Fitting a nanobody to the copper chaperone PCu(A)C

This site on PCu(A)C, a copper chaperone from Alphaproteobacteria, poses a problem of mixed chemistry. Its beta strands display a tryptophan and a phenylalanine among arginines and a glutamate, so a binder has to cover greasy rings without stranding the nearby charges away from water or a partner.

The target sequence is: MDYGNSQRRWLTMAIVLAWRAVSSRSAAAQDRLPVPLVVSGAWAQAVPPEARESKGFVIVRNTGTTMDRLVSAWSPDVETVRLRERDPVSATEFRPAAEGLPVPTDGTLTMEAEGPHLALNGLRQPLRSGDMIRVFLRFERAGEIAVELRGHDH

The starting nanobody is: QVQLQESGGGLVQPGGSLRLSCAASGFTFSSSNMYWVRQAPEKGLEWVSTIFSFQNSTYYKDSVKGRFTVSRDNAKNTLYLQMNSLKPEDAAQYYCATHDPSGRPFGYRGQGTQVTVSS

Predicted complex (target, then binder):
Amino acid sequence: MDYGNSQRRWLTMAIVLAWRAVSSRSAAAQDRLPVPLVVSGAWAQAVPPEARESKGFVIVRNTGTTMDRLVSAWSPDVETVRLRERDPVSATEFRPAAEGLPVPTDGTLTMEAEGPHLALNGLRQPLRSGDMIRVFLRFERAGEIAVELRGHDH
Amino acid sequence: QVQLQESGGGLVQPGGSLRLSCAASGFTFSSSNMYWVRQAPEKGLEWVSTIFSFQNSTYYKDSVKGRFTVSRDNAKNTLYLQMNSLKPEDAAQYYCATHDPSGRPFGYRGQGTQVTVSS
């Protein structure tokens, strides 16, 4: 007659535990929504050991329904990280990305040496092929995301 | 107005442990990424650790990995740094920090707490 009593106690206990875990994480997650950004293709140009500057690159895919914007970046491994974009008037010049770099809804921000990129100024250690630079990317909506830029010749 | 108050510093022997605390107010602590930074005499400010508000992901300077643990209690608006196996090179004034309105990651800092490691 009550074959479901022990199953109901188990299901009730599992539901309560799952509800408490979800509710606790949901309550905390209400302040920090899951980020719809995927960062990949993270690398930096390897440079001669005396160089103090380099460029860094990431690919940022937005799987969400709202545009985001990379607004700043910083690194404990360099003095300054600046966002650069191609000057719309001069094909050979870069300018500060004063408005940040957009990551379109259901789209991609692709960084490359001749396009948008991270200017790494004041390297604190040599950046050889295989070396790593830690960078924190600050997005307007997603907040801060950590990436590791691997030094690369190619 | 943002206030950050560090505590828990002191004098320890090499290999000893300390737990630093940072009481935060004047901003939404639970949605803010938090940092520990330190400054030794005649040195610049040095990043030690980051804890994200999202998923509480943590990151450490290489020389402290495995010895230091950053954590947070959002209900108490408090940031912690557990420091184990302390070395003389860890001696510094320790600050908790967060982004200021212009987006600088260490733009808001407290007054700091001194950690001294003597043999």
């Amino acid at each position: 007659m009550d074959y479901g009593n022990s199953q109901r106690r188990w299901l009730t206990m599992a539901i309560v535990l799952a509800w408490r875990a979800v509710s606790s994480r949901s309550a905390a997650a209400q302040d920090r929504l899951p980020v719809p950004l995927v960062v990949s293709g993270a690398w930096a140009q390897a440079v001669p050991p005396e160089a103090r500057e380099s460029k860094g690159f990431v690919i940022v895919r937005n799987t969400g329904t709202t545009m985001d914007r990379l607004v700043s970046a910083w690194s404990p491994d360099v003095e300054t990280v600046r966002l650069r974009e191609r000057d719309p008037v001069s094909a050979t010049e870069f300018r500060p990305a004063a408005e940040g770099l957009p990551v379109p809804t259901d789209g991609t921000l692709t960084m490359e040496a001749e396009g948008p990129h991270l200017a790494l100024n004041g390297l604190r250690q040599p950046l050889r092929s295989g070396d790593m630079i830690r960078v924190f990317l600050r997005f307007e909506r997603a907040g801060e995301i950590a990436v590791e830029l691997r030094g690369h010749d190619h | 107005q943002v206030q950050l108050q560090e505590s828990g510093g002191g004098l320890v022997q090499p290999g000893g442990s300390l737990r630093l605390s940072c009481a935060a107010s004047g901003f939404t602590f639970s949605s803010s990424n938090m940092y520990w930074v330190r400054q030794a005499p005649e040195k610049g400010l040095e990043w030690v650790s980051t804890i994200f508000s999202f998923q509480n992901s943590t990151y450490y300077k290489d020389s402290v990995k495995g010895r230091f643990t950053v954590s947070r209690d959002n209900a108490k608006n408090t940031l912690y740094l557990q420091m184990n196996s302390l070395k003389p090179e860890d001696a510094a004034q320790y600050y908790c920090a967060t982004h200021d309105p212009s987006g600088r990651p260490f733009g808001y800092r407290g007054q700091g707490t001194q950690v001294t490691v003597s043999s």

Every structure and outcome here comes from computational prediction, and none has been measured. Numbering runs sequentially along each chain and follows no antibody scheme.

At the start, the binder's Y35, W47, P105 and F106 gather around target W74, while its T50, F52 and Y59 cover target F136. Binder N33 and Y35 hydrogen bond to target E144, and binder Y60 and D62 hold target R134. Each step alters the parent, meaning the best design so far, and a change is carried forward only if it ranks better.

What does G103R do in the binder's CDR3 loop? It ranks worse. The glycine only grazes target S72 and R138, and with arginine there is no reliable prediction of how the proteins meet. A long, positive side chain may be unwelcome so close to the positive R138.

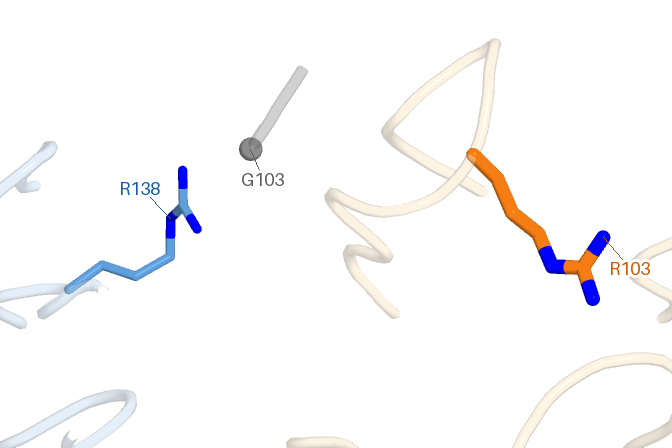
G103R is laid onto the parent's pose near target R138, with the old residue in gray, the new one in orange and the target in blue. The close-ups each come from a single predicted structure, whose polar contacts are dashed; the description keeps to bonds found in a majority of the models.

How does Y59F fare in CDR2? Predicted binding is improved, and this variant becomes the parent. Both rings rest against target F136 and A146, but the binder shifts, and its framework residue W47 now reaches F136 too. Removing the hydroxyl plausibly lets the ring settle more comfortably on this nonpolar patch.

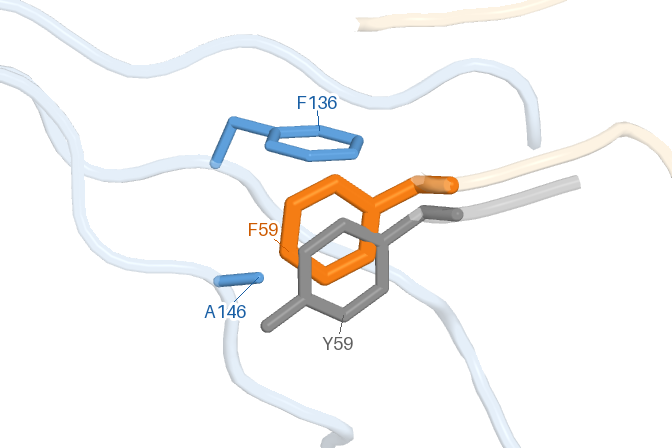
Y59F is shown with target F136 and A146.

What follows from P105E in CDR3? Predicted affinity decreases sharply. The proline lies against target W74, whereas the glutamate variant has no dependable placement. Proline's ring is a good partner for an aromatic face, and a flexible, charged chain is probably a poor substitute.

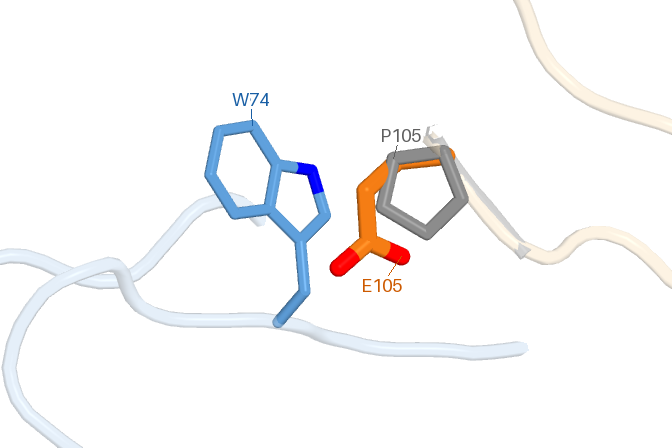
P105E is overlaid on the parent's pose beside target W74.

And F59L, back in CDR2? It ranks far worse. The parent's phenylalanine covers target F136 and A146, and with leucine the docking becomes uncertain. Since leucine is also hydrophobic, the size and flatness of the ring seem to matter here.

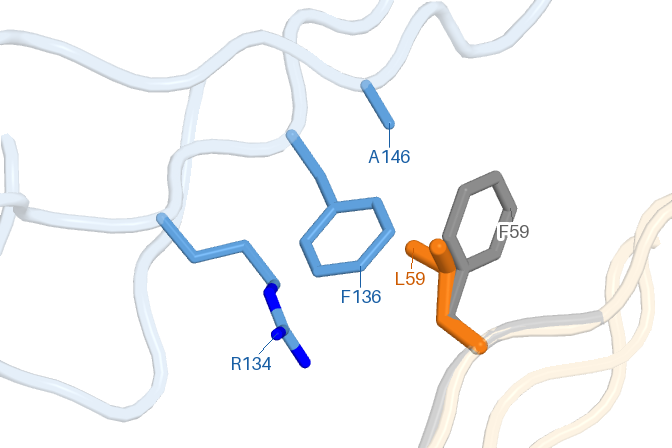
F59L is placed on the parent's pose with target R134, F136 and A146.

What is the effect of P105V in CDR3? The change is predicted to diminish binding greatly. Valine is small and nonpolar, yet once it replaces the proline on target W74, no convincing complex emerges. Glutamate's charge therefore cannot be the whole story at this position.

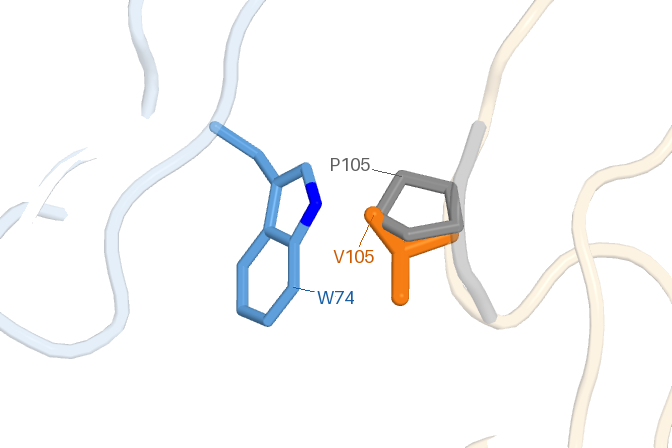
P105V is superimposed on the parent's pose next to target W74.

How about P105M at the same spot? This also ranks far worse. Methionine often sits well on aromatic rings, but it gives no trustworthy arrangement to replace the proline's contact with target W74. Together, these substitutions suggest that proline supplies both a fitting shape and a backbone restraint for the loop.

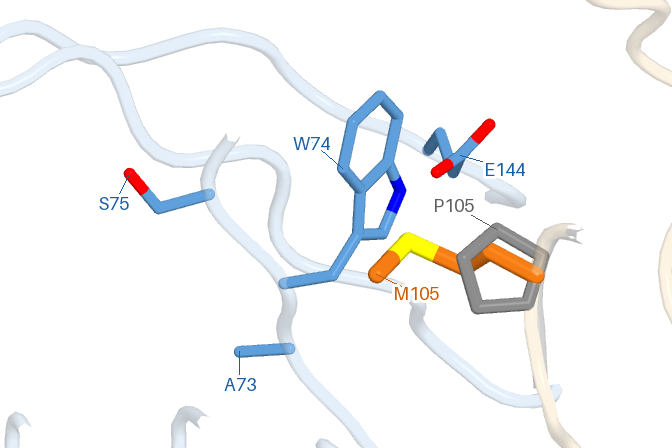
P105M is set on the parent's pose among target A73, W74, S75 and E144.

Where does F54Y in CDR2 leave the design? Predicted binding is essentially unchanged, so the parent stays. Phenylalanine leans on target R32, while tyrosine only brushes it in a shifted complex. Close packing on that arginine appears to count for little.

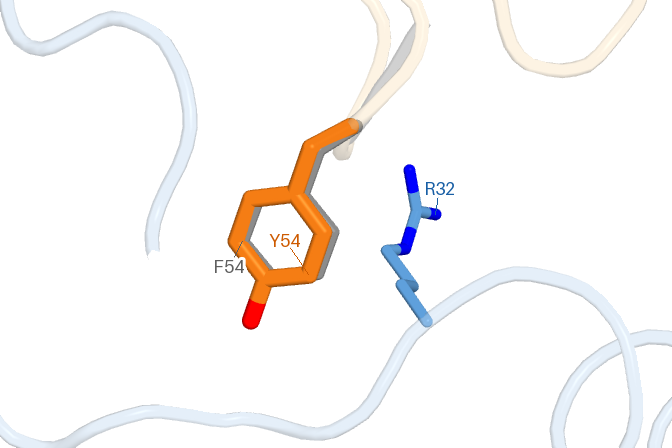
F54Y is shown near target R32, with the old binder laid onto the new pose.

What happens with F52E, also in CDR2? Predicted binding is much reduced. The phenylalanine sits against target F136 and E144, and the variant cannot be placed with confidence. Glutamate gives up the aromatic surface and would bring a negative charge near E144, and either could be costly.

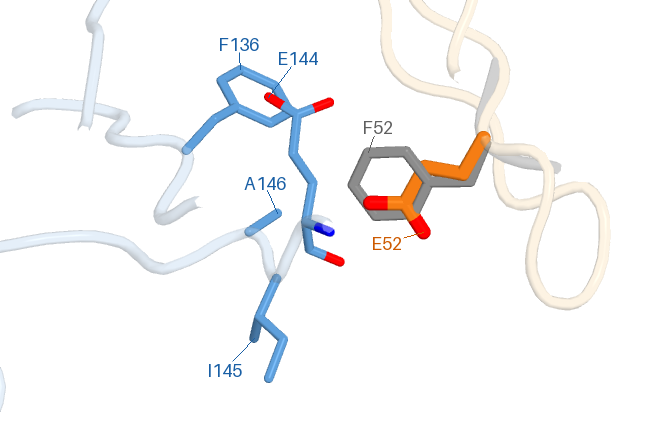
F52E is laid onto the parent's pose with target F136, E144, I145 and A146.

How does F52W compare with the parent? It ranks far worse. Tryptophan keeps an aromatic ring where phenylalanine meets target F136 and E144, but the resulting complex is unreliable. Aromatic character alone is evidently not enough, and the larger ring may crowd its neighbors.

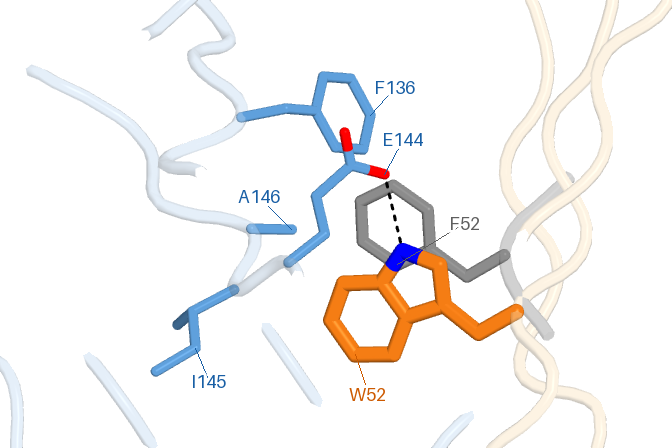
F52W appears with target F136, E144, I145 and A146.

What comes of G103V in CDR3? Predicted affinity decreases steeply. In place of glycine's light touch on target S72 and R138, there is no well-defined docking. Valine is uncharged, so the trouble may be bulk, or a loop shape that needs glycine's backbone freedom.

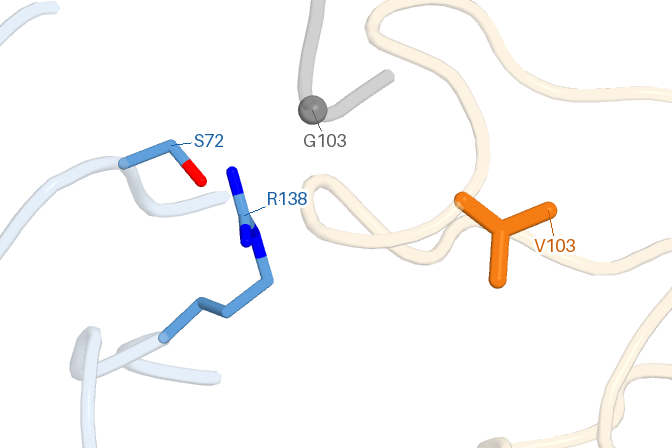
G103V is overlaid on the parent's pose near target S72 and R138.

And H99N, earlier in that loop? The variant ranks far worse. The histidine lies against target R138 and E144, and with asparagine the binder's position is in doubt. Asparagine can mimic some of histidine's hydrogen bonding, but probably lacks the surface to span this charged pair.

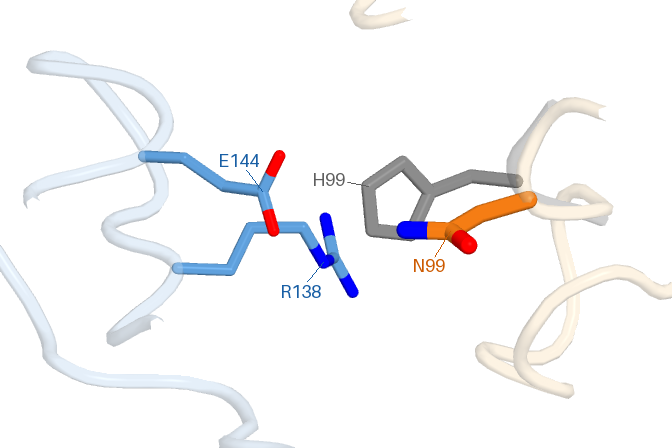
H99N is placed on the parent's pose with target R138 and E144.

What does N33Y do in CDR1? It is predicted to diminish binding severely. The asparagine hydrogen bonds to target E144, while the tyrosine variant finds no credible fit. Tyrosine can donate a hydrogen bond too, but its hydroxyl sits at the end of a bulky ring that likely overshoots.

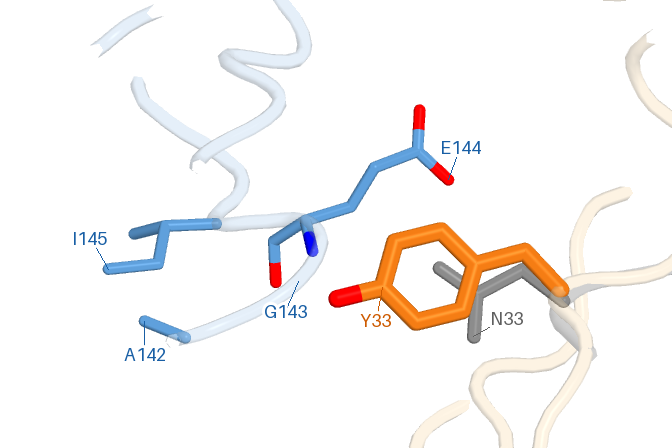
N33Y is set on the parent's pose beside target A142, G143, E144 and I145.

How does F52L fare in CDR2? Predicted binding is greatly reduced. Without the phenylalanine against target F136 and E144, the complex is no longer predicted reliably. In this parent, a smaller hydrophobic side chain seems unable to stand in for the ring.

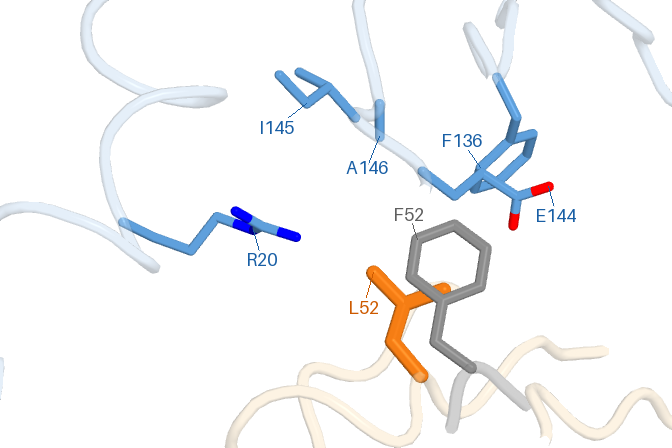
F52L is shown with target R20, F136, E144, I145 and A146.

What about N33S/F54I, which alters CDR1 and CDR2 in one step? The pair ranks better and becomes the parent. Serine keeps the hydrogen bond to target E144 with a shorter side chain. Isoleucine gives up the contact with target R32 and has no consistent partner, and the binder shifts. A compact donor may allow a better approach to E144, but neither change is tested alone, so the credit cannot be assigned.

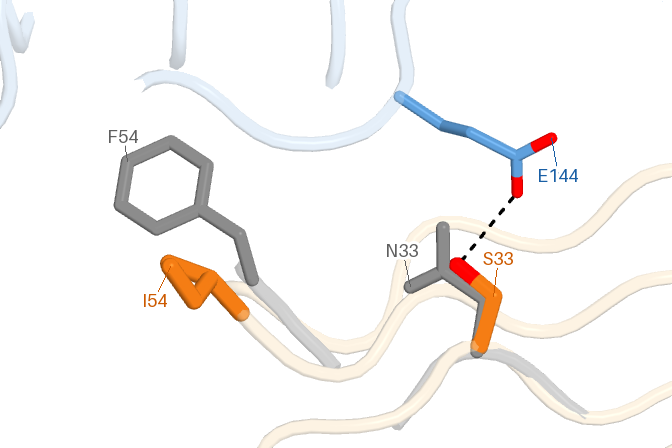
N33S/F54I is shown with target E144, the old binder laid onto the new pose.

What does F52L do in this new parent? Now it is predicted to boost binding, and it is carried forward. Phenylalanine touches target F136, E144, I145 and A146, whereas leucine keeps only E144, so the local contacts do not explain the gain. The same change ranks far worse before N33S/F54I, which suggests that the neighboring residues and the shifted fit decide which side chain suits position 52.

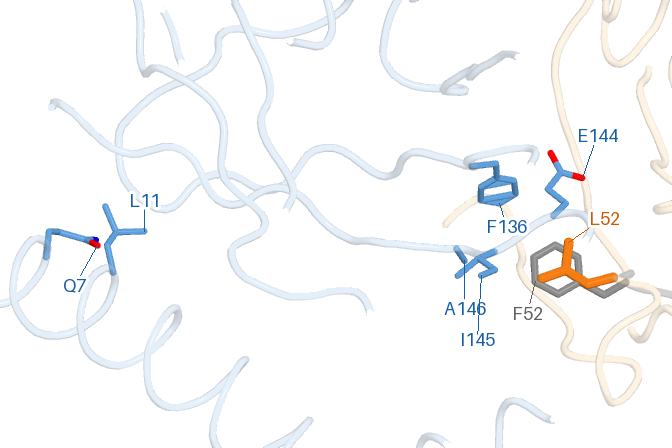
F52L appears with target Q7, L11, F136, E144, I145 and A146.

Where does Y35L/I54V, in CDR1 and CDR2, take the design? It ranks far worse. Leucine still meets target W74 but cannot make tyrosine's hydrogen bond to E144. Binder I54, which in this parent rests on target L33 and P34, becomes a valine with no lasting contact. The binder moves, and its H99 gains packing and a hydrogen bond with target W74, without making up the difference. The lost bond to E144 is a plausible cause, though the two changes cannot be separated.

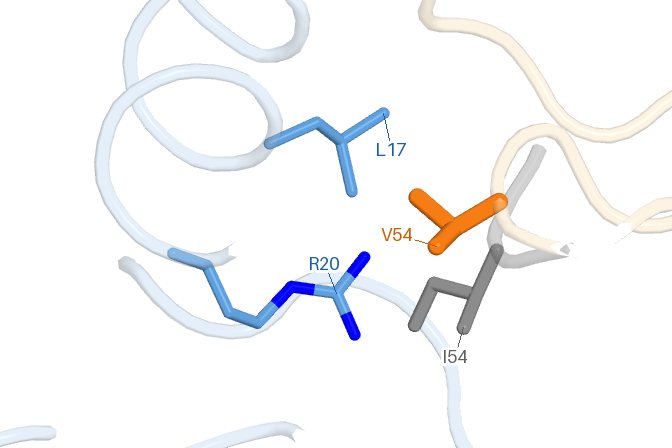
I54V is shown with target L17 and R20, the old binder laid onto the new pose.

What is the effect of G103I in CDR3? Predicted affinity decreases. Where glycine skims target S72 and R138, isoleucine presses on S72 and the binder shifts. The firmer contact brings no net benefit, and as with arginine and valine, the loop seems better off without a side chain here.

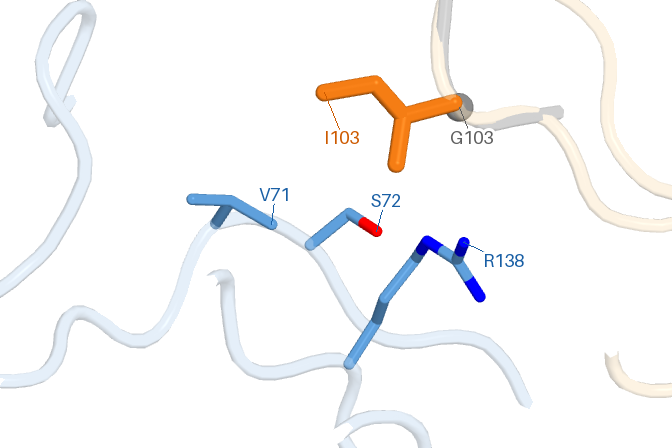
G103I is shown with target V71, S72 and R138.

How does H99D fare in the same loop? Predicted binding is sharply reduced. The histidine rests on target R138, and although aspartate could in principle pair with that arginine, no dependable complex results. Repulsion from nearby target E144 may contribute, but the neutral asparagine also ranks far worse, which points to loss of the ring as the shared problem.

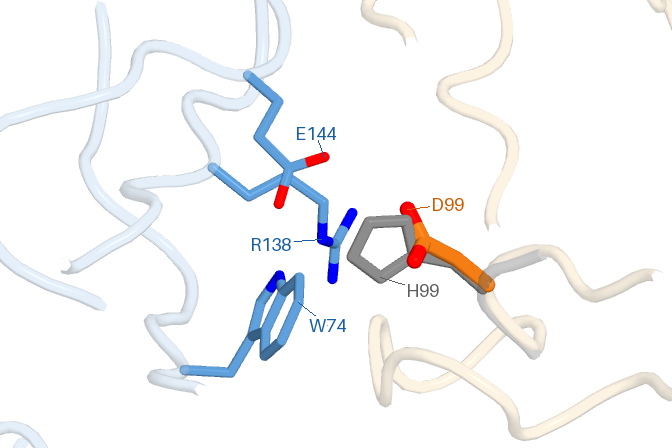
H99D is laid onto the parent's pose with target W74, R138 and E144.

The best design of the series carries N33S/F52L/F54I/Y59F. It ranks far better than the start, and its interface is predicted with confidence.

Its sequence is: QVQLQESGGGLVQPGGSLRLSCAASGFTFSSSSMYWVRQAPEKGLEWVSTILSIQNSTFYKDSVKGRFTVSRDNAKNTLYLQMNSLKPEDAAQYYCATHDPSGRPFGYRGQGTQVTVSS

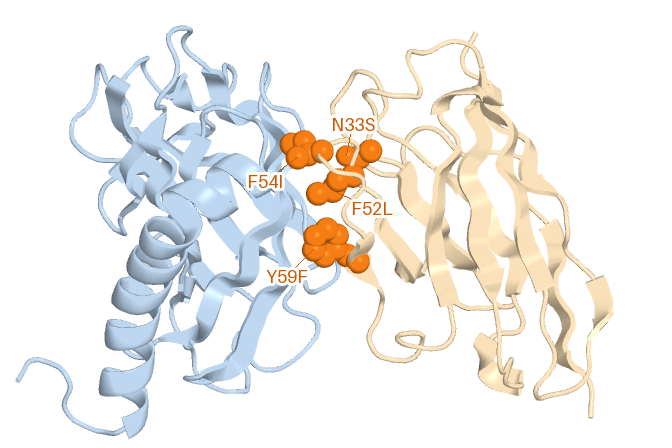
The whole final complex has the target in pale blue and the binder in pale orange, with side chains that differ from the start as orange spheres.

The predictions favor a binder that covers both of the site's aromatic residues with well-fitted rings. Target W74 is met by binder Y35, W47, P105 and F106, and proline is strongly preferred at 105 over every replacement tried. Target F136 is met by binder T50 and F59, where phenylalanine outranks both tyrosine and leucine.

Around those rings, the favored design attends to the charges. Target E144 takes hydrogen bonds from a small donor at binder position 33 and from Y35. Target R138 lies against the ring of binder H99, and target R134 pairs with the binder's D62 and Y60 backbone, though those two positions are never varied. At the edge, binder I54 and Q55 rest on the target loop around P34.

The predictions argue against a side chain at binder position 103, a bulky ring at 33, and acidic residues at 52, 99 or 105. Position 52 does best with a hydrophobic side chain smaller than tryptophan, but whether phenylalanine or leucine is favored depends on its neighbors, so that choice is worth testing again whenever they change.